# An antibody Fv on the helical face of an O-methyltransferase

The surface covered by this binder was largely helical, with exposed glutamates and an arginine alongside a patch of aromatic, aliphatic and amide side chains. It belonged to an O-methyltransferase family protein from the Terrabacteria group, of which the sequence may represent one domain. All structures here were predicted, and every verdict on binding was inferred from them, with nothing measured.

Target: MDDLNKKYLIDLHQHQNSSIEVLREFAEVNEVPIVDRLTLDLIKQLIRMNNVKNILEIGTAIGYSSMQFASISDDIHVTTIERNETMIQYAKQNLATYHFENQVRIIEVML

Starting Fv: VH: EVQLQQSGPVLVKPGASVKISCKASGYTFTKFAMHWVRQSNGKSLEWIGRIDPEIDLTSYKHNFKDKASLTVDKSSSTAYMELHSLTSEDSAVYYCARGLPGYWGQGTTLTVSS VL: QAVVTQESALTTSPGETVTLTCRSSTGAVGLTNLANWVQEKPDHLFTGLIAGTDFRMPGVPARFSGSLIGDKAALTITGAQTEDEAIYFCALYLDDEFVFGGGTKLTVL

Predicted structure:
């Protein structure tokens, strides 16, 4: 990714949802796995280009990427899978707080 | 070892501006946001704002929005806070912190006196 | 405007369990308020203890734990030690801002 394309993606991210970006800081501080911004922006563009409506995600963590995908359009539905009880608790509360419960469904995996 | 080294104490007159630096080492500078906090009267803490150095995204507490300006220099791994239109009420110790609750700098004492 | 309230002072003894609380004027404290706990020792020595409610920072002793209790964030010290005598601040993420409490002076006698 050249510097001009990286700057364009960074500028676009700054105009989207600054309140959710505090969740990224939380994840970085606590070493919670979270998708990097450039990978996230690429995936979001692929979703837009292909008019994707149904997404399966493996690894919900705190719900950051699930919500980012759902935010592209009201008709996008994300099914996301998580086994860690602490992460599931954070993700559920984040989905409620940011109003994504109607678009994002968490499957809790017990082994 | 994470270290945050702040610039030294500052004595200025009312109305001046100052720029406080926070040099980071021991981690990837762009990976964590830098917060700025002040402690007045040796007790109360006030969050001033944060900057995400990867995307230059700033946010400020509402009462500091016209008082403080946060920037970074990625090449030197240094965060800066410029404080404007200083009054005696701005006299405090100012800290940088890598992510709350994070790692803290040693503090920079600002004295605004006529 | 949002106010974060902590006990002004608490006294405990070595070996006892003590719980500090952190209350928001705007409502119940939840996980999305990202409760952070910071310890201040003499000469302005600040140490981050708990991030985002219950995540212990690296190197912080296991006797420190964070949680939500009722409508408040809480810092629990299980088996307090004399070196835990300090001022403890919480900070909550409220309305796109971080807001610090007034700090709790913990005395260990």
């Amino acid at each position: 990714m050249d510097d001009l394309n990286k700057k364009y993606l960074i500028d676009l991210h700054q105009h989207q949802n600054s309140s959710i970006e505090v969740l990224r800081e939380f994840a970085e501080v606590n070493e919670v796995p979270i998708v990097d911004r450039l990978t996230l922006d690429l995936i979001k563009q692929l979703i837009r280009m292909n008019n994707v409506k149904n997404i399966l995600e493996i690894g919900t963590a705190i719900g950051y990427s699930s919500m980012q995908f759902a935010s592209i359009s009201d008709d996008i539905h994300v099914t996301t899978i998580e086994r860690n009880e602490t992460m599931i608790q954070y993700a559920k509360q984040n989905l409620a707080t940011y109003h994504f419960e109607n678009q994002v469904r968490i499957i809790e995996v017990m082994l | 070892e994470v270290q945050l080294q702040q610039s030294g104490p500052v004595l200025v007159k009312p109305g001046a501006s100052v720029k406080i630096s926070c040099k980071a080492s021991g981690y990837t500078f762009t990976k964590f946001a830098m917060h700025w906090v002040r402690q007045s009267n040796g007790k109360s803490l006030e969050w001033i704002g944060r900057i995400d150095p990867e995307i230059d995204l700033t946010s400020y507490k509402h009462n500091f929005k016209d008082k403080a300006s946060l920037t970074v220099d990625k090449s030197s791994s240094t965060a800066y806070m410029e404080l404007h239109s200083l009054t005696s009420e701005d006299s405090a110790v100012y800290y940088c912190a890598r992510g709350l609750p994070g790692y803290w700098g040693q503090g920079t004492t600002l004295t605004v006196s006529s | 405007q949002a106010v974060v309230t902590q006990e002004s002072a608490l006294t405990t003894s070595p070996g006892e369990t003590v719980t500090l609380t952190c209350r928001s004027s705007t409502g119940a404290v939840g996980l999305t308020n990202l409760a952070n706990w910071v310890q201040e020792k003499p000469d302005h020595l600040f140490t981050g203890l708990i991030a985002g409610t219950d995540f212990r920072m690296p190197g912080v002793p296991a006797r420190f734990s964070g949680s939500l209790i009722g409508d408040k964030a809480a810092l629990t010290i299980t088996g307090a030690q004399t070196e835990d005598e300090a001022i403890y601040f919480c900070a909550l993420y409220l309305d796109d801002e971080f807001v610090f409490g007034g700090g709790t002076k913990l005395t260990v006698l």

Residues are numbered sequentially along each chain, and binder residues are marked heavy or light. At the start, the heavy chain engaged the target's charged Glu25 and Arg37, while the light chain covered target Val22, Phe26 and Tyr90. Each mutant was made from, and compared with, the best design so far, called the baseline.

## CDR-H2 and the charged patch

The first mutant, heavy Ile55Arg with heavy Gly99Lys, was far less likely to bind, by the model. Heavy Ile55 had rested against target Ile10 and Arg37, while heavy Gly99, in CDR-H3, had grazed target Glu25 and Val29. No reliable pose emerged. Repulsion from target Arg37 or crowding by the lysine could have been responsible.

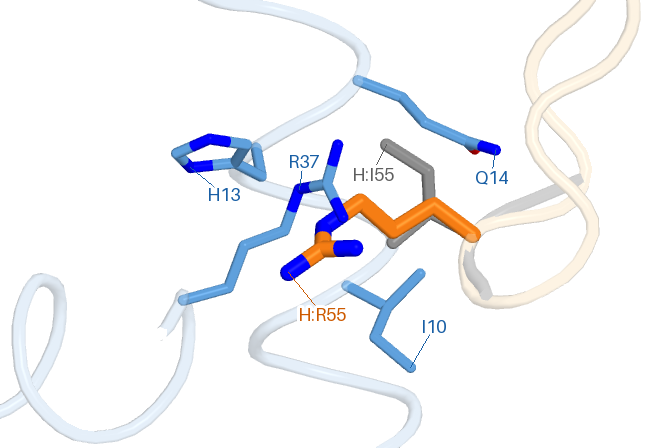
Heavy Ile55Arg laid onto the baseline pose, with the old side chain gray, the new one orange, and target Ile10, His13, Gln14 and Arg37 blue. Throughout, dashed lines are the polar contacts of just the one model drawn; the text follows the consensus of the predictions, so the two can differ.

With heavy Asp52Glu and light Tyr93Ser, the modelled interface deteriorated sharply. Heavy Asp52 had formed a salt bridge with target Arg37, close to the like charge of target Glu21, and light Tyr93, in CDR-L3, had covered target Val22. The mutant could not be placed with confidence. A longer acid may have fitted poorly between the charges, or serine may have left the valine exposed.

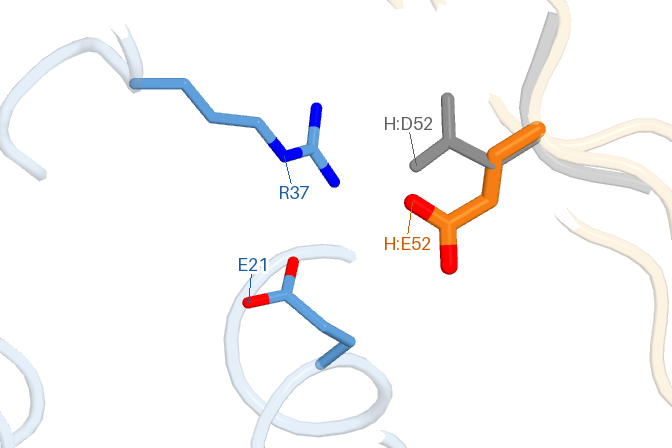
Heavy Asp52Glu laid onto the baseline pose, with target Glu21 and Arg37.

## The light-chain loops and CDR-H3

Light Thr32Pro alone was far inferior by the score. In CDR-L1, the threonine had lain against target Gln93, Asn94 and Thr97, and its replacement left the pose uncertain. Proline removes a hydroxyl and restricts the backbone, which the loop in this setting may not have tolerated.

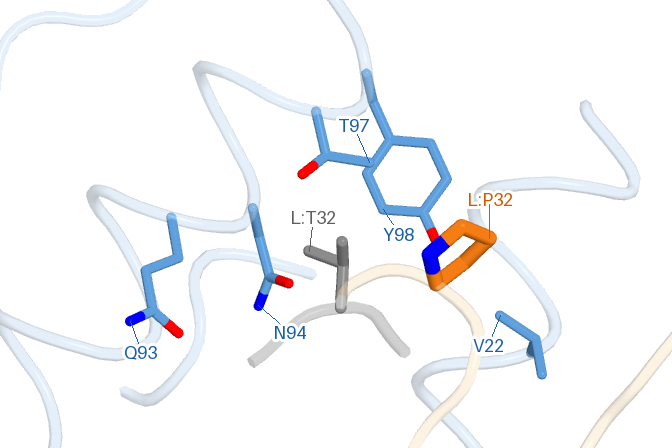
Light Thr32Pro, with target Gln93, Asn94, Thr97 and Tyr98.

Pairing heavy Gly99Leu with light Phe98Ser made binding much less likely, by the model. Leucine added bulk near target Glu25 and Val29, while serine removed a CDR-L3 ring from target Val22. With no dependable pose, crowding and lost hydrophobic contact both remained possible causes.

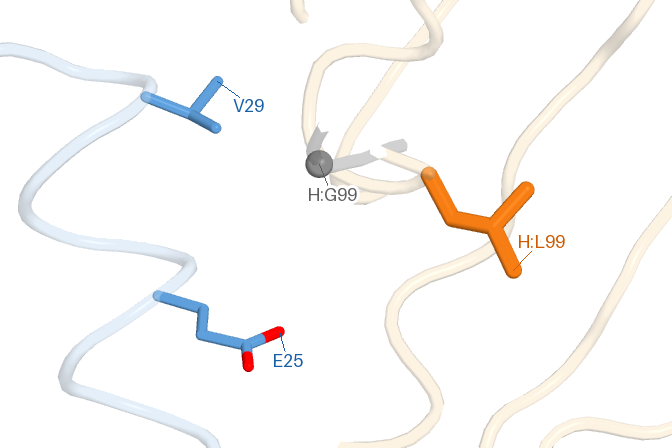
Heavy Gly99Leu, with target Glu25 and Val29.

Light Phe55Leu with light Phe98Ile also proved far inferior by the score. Light Phe55, in CDR-L2, had spread across target Phe26, Asn30, Val32, Thr86, Met87 and Tyr90, and light Phe98 had met target Val22. Both replacements were hydrophobic, yet no convincing complex resulted, suggesting that ring size or shape mattered at one site or both.

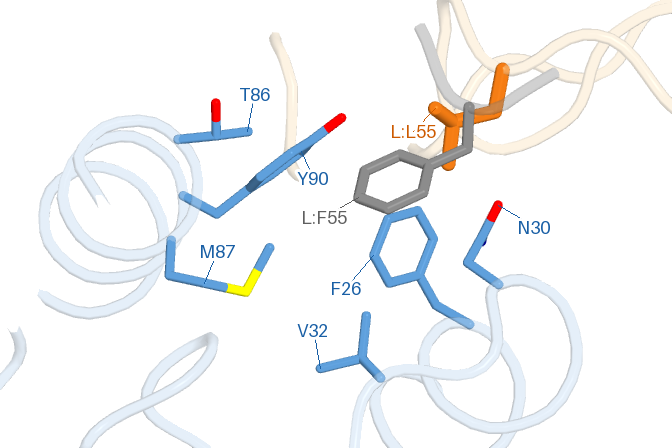
Light Phe55Leu, with target Phe26, Asn30, Val32, Thr86, Met87 and Tyr90.

The modelled interface deteriorated severely with light Thr32Tyr. The threonine's contacts along target Gln93, Asn94 and Thr97 gave way to an unresolved pose. The large ring may have lacked room against that helix.

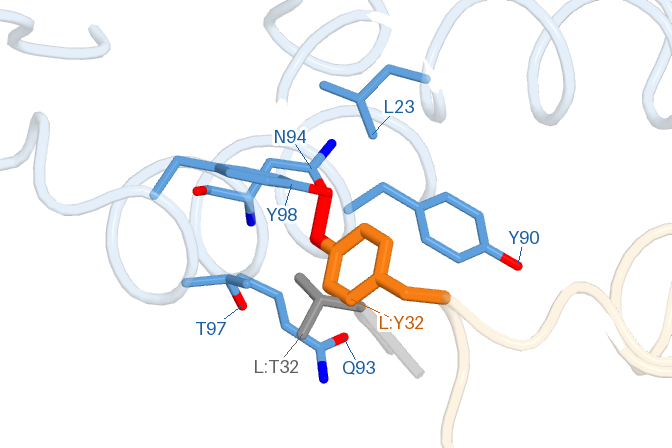
Light Thr32Tyr, with target Tyr90, Gln93, Asn94, Thr97 and Tyr98.

A mutant carrying heavy Gly99Asp and light Leu31Ile was far less likely to bind, by the model. Light Leu31 had leaned on target Gln89, Tyr90 and Gln93, with a backbone hydrogen bond to the last. No trustworthy pose was found. Aspartate may have repelled target Glu25, or isoleucine, which branches close to the backbone, may have disturbed CDR-L1. The starting design remained the baseline.

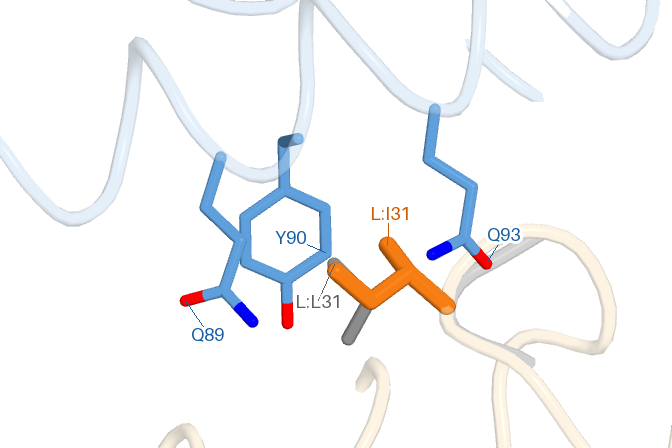
Light Leu31Ile laid onto the baseline pose, with target Gln89, Tyr90 and Gln93.

Light Gly30Thr was superior by the score and became the baseline. Both residues only brushed target Gln93, so the contacts did not explain the gain. Replacing a flexible glycine may have steadied CDR-L1.

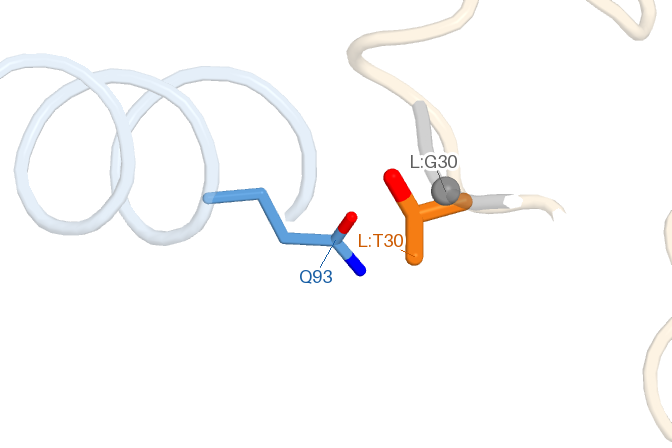
Light Gly30Thr, with target Gln93.

Adding light Ala35Pro improved the modelled interface, and it too was kept. Neither residue at this CDR-L1 position touched the target consistently. However, light Thr32 exchanged its packing against target Gln93 and Asn94 for a hydrogen bond to Asn94, and light Ala51, in the framework, gained a backbone hydrogen bond to target Asn30. Proline probably acted indirectly, by positioning its neighbours.

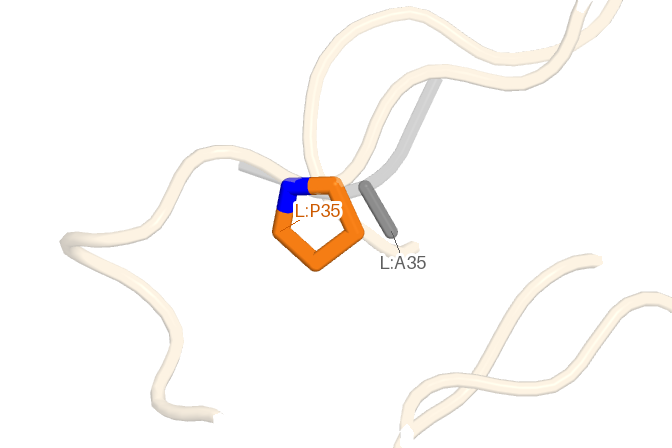
Light Ala35Pro, with no target residue near enough to be drawn.

## Backbone contacts in both chains

Heavy Asp52Glu combined with light Gly52Leu was far inferior by the score. Heavy Asp52 had paired with target Arg37, and light Gly52, in CDR-L2, had made a backbone hydrogen bond to target Tyr90. The new pose was unreliable. Leucine may have blocked that close approach, although the longer acid was again a suspect.

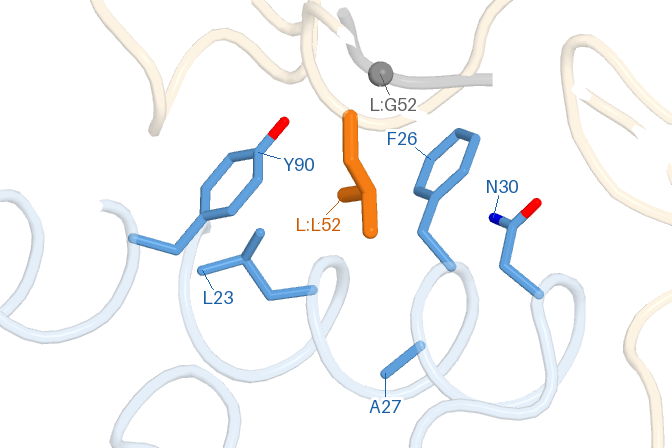
Light Gly52Leu, with target Leu23, Phe26, Ala27, Asn30 and Tyr90.

Light Leu31Tyr with light Ala51Gly left the Fv much less likely to bind, by the model. Tyrosine preserved the contacts with target Tyr90 and Gln93 but lost Gln89, and glycine lost the backbone hydrogen bond to target Asn30. Light Thr32 reverted from hydrogen bonding to packing, and heavy Lys31 left target Glu28. Undoing the bonds that had arrived with light Pro35 may have contributed, but neither mutation could be singled out.

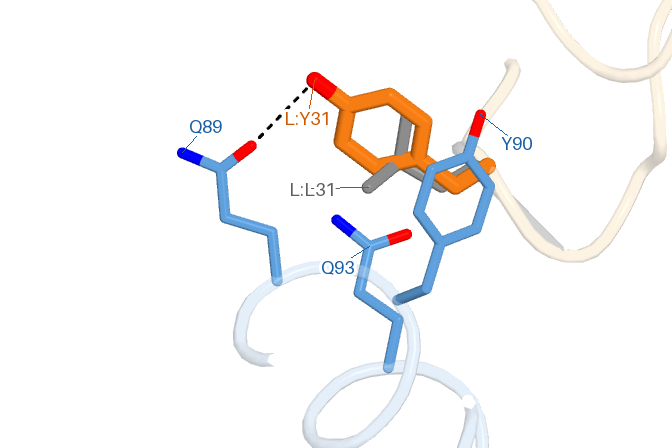
Light Leu31Tyr, with target Gln89, Tyr90 and Gln93.

With heavy Leu100Gly alone, the modelled interface deteriorated greatly. This CDR-H3 leucine had made a backbone hydrogen bond to target Glu25. Glycine could in principle do the same, yet no pose was well supported, so the side chain may have held the loop in shape.

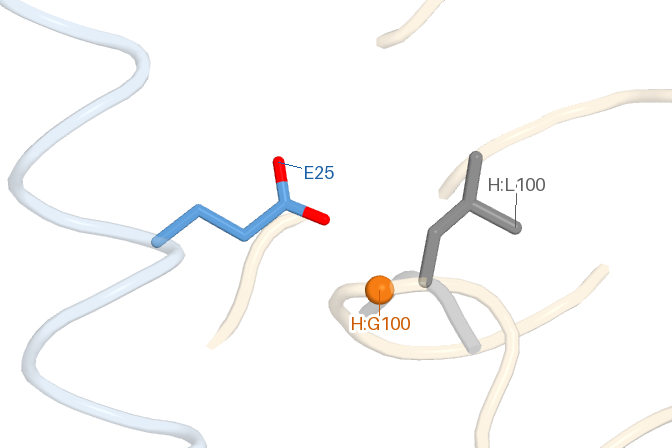
Heavy Leu100Gly, with target Glu25.

## Around the target's Glu25 helix

Heavy Asp52Phe with light Phe55His was inferior by the score and was not retained. Heavy Phe52 met target Glu21 without charge repulsion but gave up the salt bridge to target Arg37. Light His55 hydrogen-bonded to the backbone of target Val29 and touched Asn30 and Glu31, losing the target's Phe26 and Tyr90 rings. Target Glu25 also lost its bonds to heavy Arg50 and Leu100. The new contacts apparently did not repay these losses.

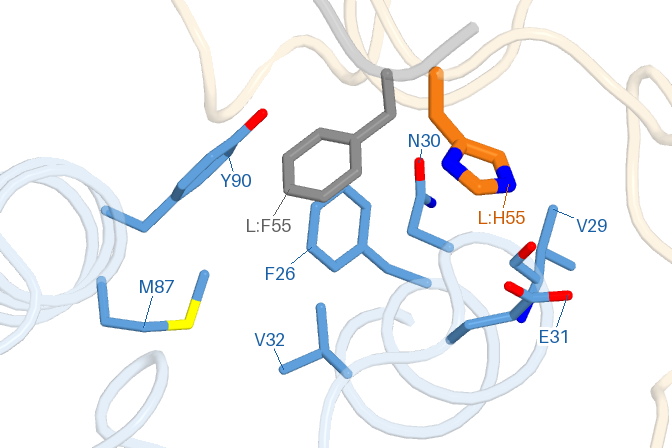
Light Phe55His, with target Phe26, Val29, Asn30, Glu31 and Tyr90.

Heavy Gly99Ala with light Thr32Pro was more likely to bind, by the model, and both mutations entered the baseline. Alanine settled against target Glu25, which heavy Ala33 ceased to cover, and proline lay along target Gln93, Asn94 and Thr97. The gain came despite lost hydrogen bonds to target Asn30, Tyr90 and Asn94. The same proline had fared far worse alone, so its effect appeared to depend on the alanine or the intervening CDR-L1 mutations.

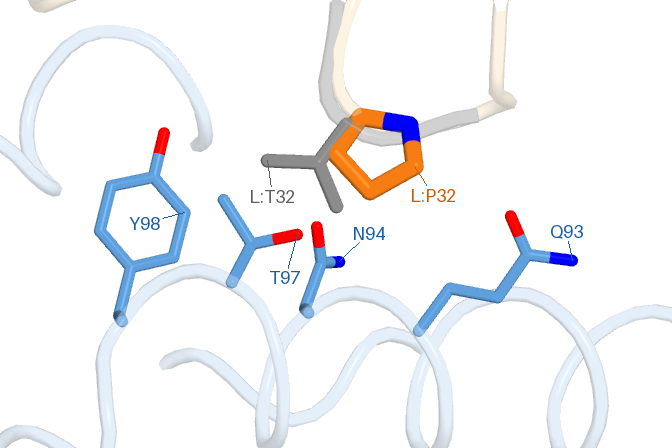
Light Thr32Pro, with target Gln93, Asn94, Thr97 and Tyr98.

With light Asp54Glu and light Phe98Trp, the modelled interface improved, and both were kept. The CDR-L2 glutamate only skimmed target Thr86 and Tyr90, much as aspartate had skimmed Tyr90, while tryptophan maintained aromatic cover of target Val22. Light Ala51 recovered its bond to target Asn30, and light Phe55 shifted from target Glu31 onto Phe26 and Tyr90, although heavy Lys31 left target Glu28. Either mutation may have reseated the light chain.

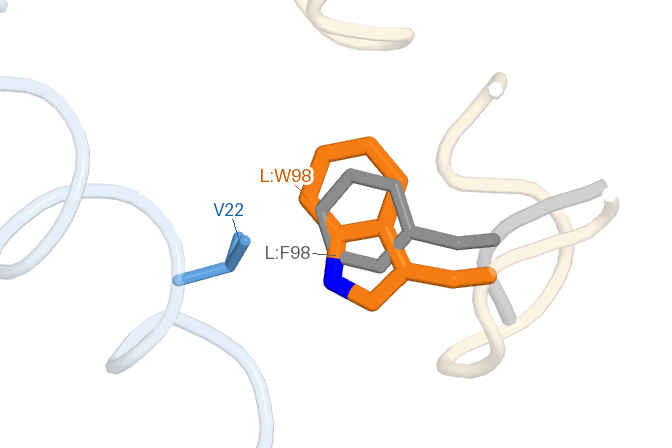
Light Phe98Trp, with target Val22.

## The interface as a whole

That mutant was the best overall, far superior to the start by the score. It carried heavy Gly99Ala and light Gly30Thr, Thr32Pro, Ala35Pro, Asp54Glu and Phe98Trp, and its complex was confidently predicted.

Final Fv: VH: EVQLQQSGPVLVKPGASVKISCKASGYTFTKFAMHWVRQSNGKSLEWIGRIDPEIDLTSYKHNFKDKASLTVDKSSSTAYMELHSLTSEDSAVYYCARALPGYWGQGTTLTVSS VL: QAVVTQESALTTSPGETVTLTCRSSTGAVTLPNLPNWVQEKPDHLFTGLIAGTEFRMPGVPARFSGSLIGDKAALTITGAQTEDEAIYFCALYLDDEWVFGGGTKLTVL

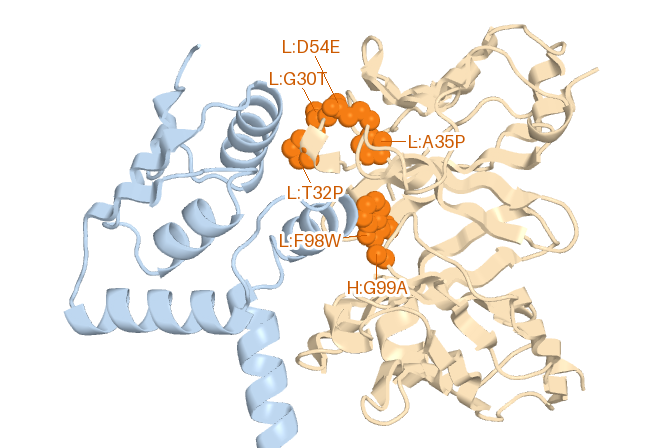
The whole final complex, with the target pale blue, the binder pale orange, and side chains that differ from the start as orange spheres.

The predictions favored polar partners for the charged patch: heavy His35, Arg50 and the Leu100 backbone at target Glu25, and the heavy-chain acids Asp52 and Glu54 at target Arg37. On the hydrophobic patch they favored aromatic rings, with light Phe55 against target Phe26 and Tyr90, and light Tyr93 and Trp98 over target Val22. In CDR-L1, they favored light Leu31 against the helix, with Thr30 and Pro35 nearby, and accepted Pro32 only in the later setting.

The clearest things to avoid were glycine at heavy 100 and, in the starting loop, tyrosine or proline at light 32. On the weaker evidence of paired mutations, the predictions also favored keeping heavy 99 small and neutral, leaving light Ala51 and Gly52 intact, and avoiding smaller replacements for the light chain's aromatic contacts.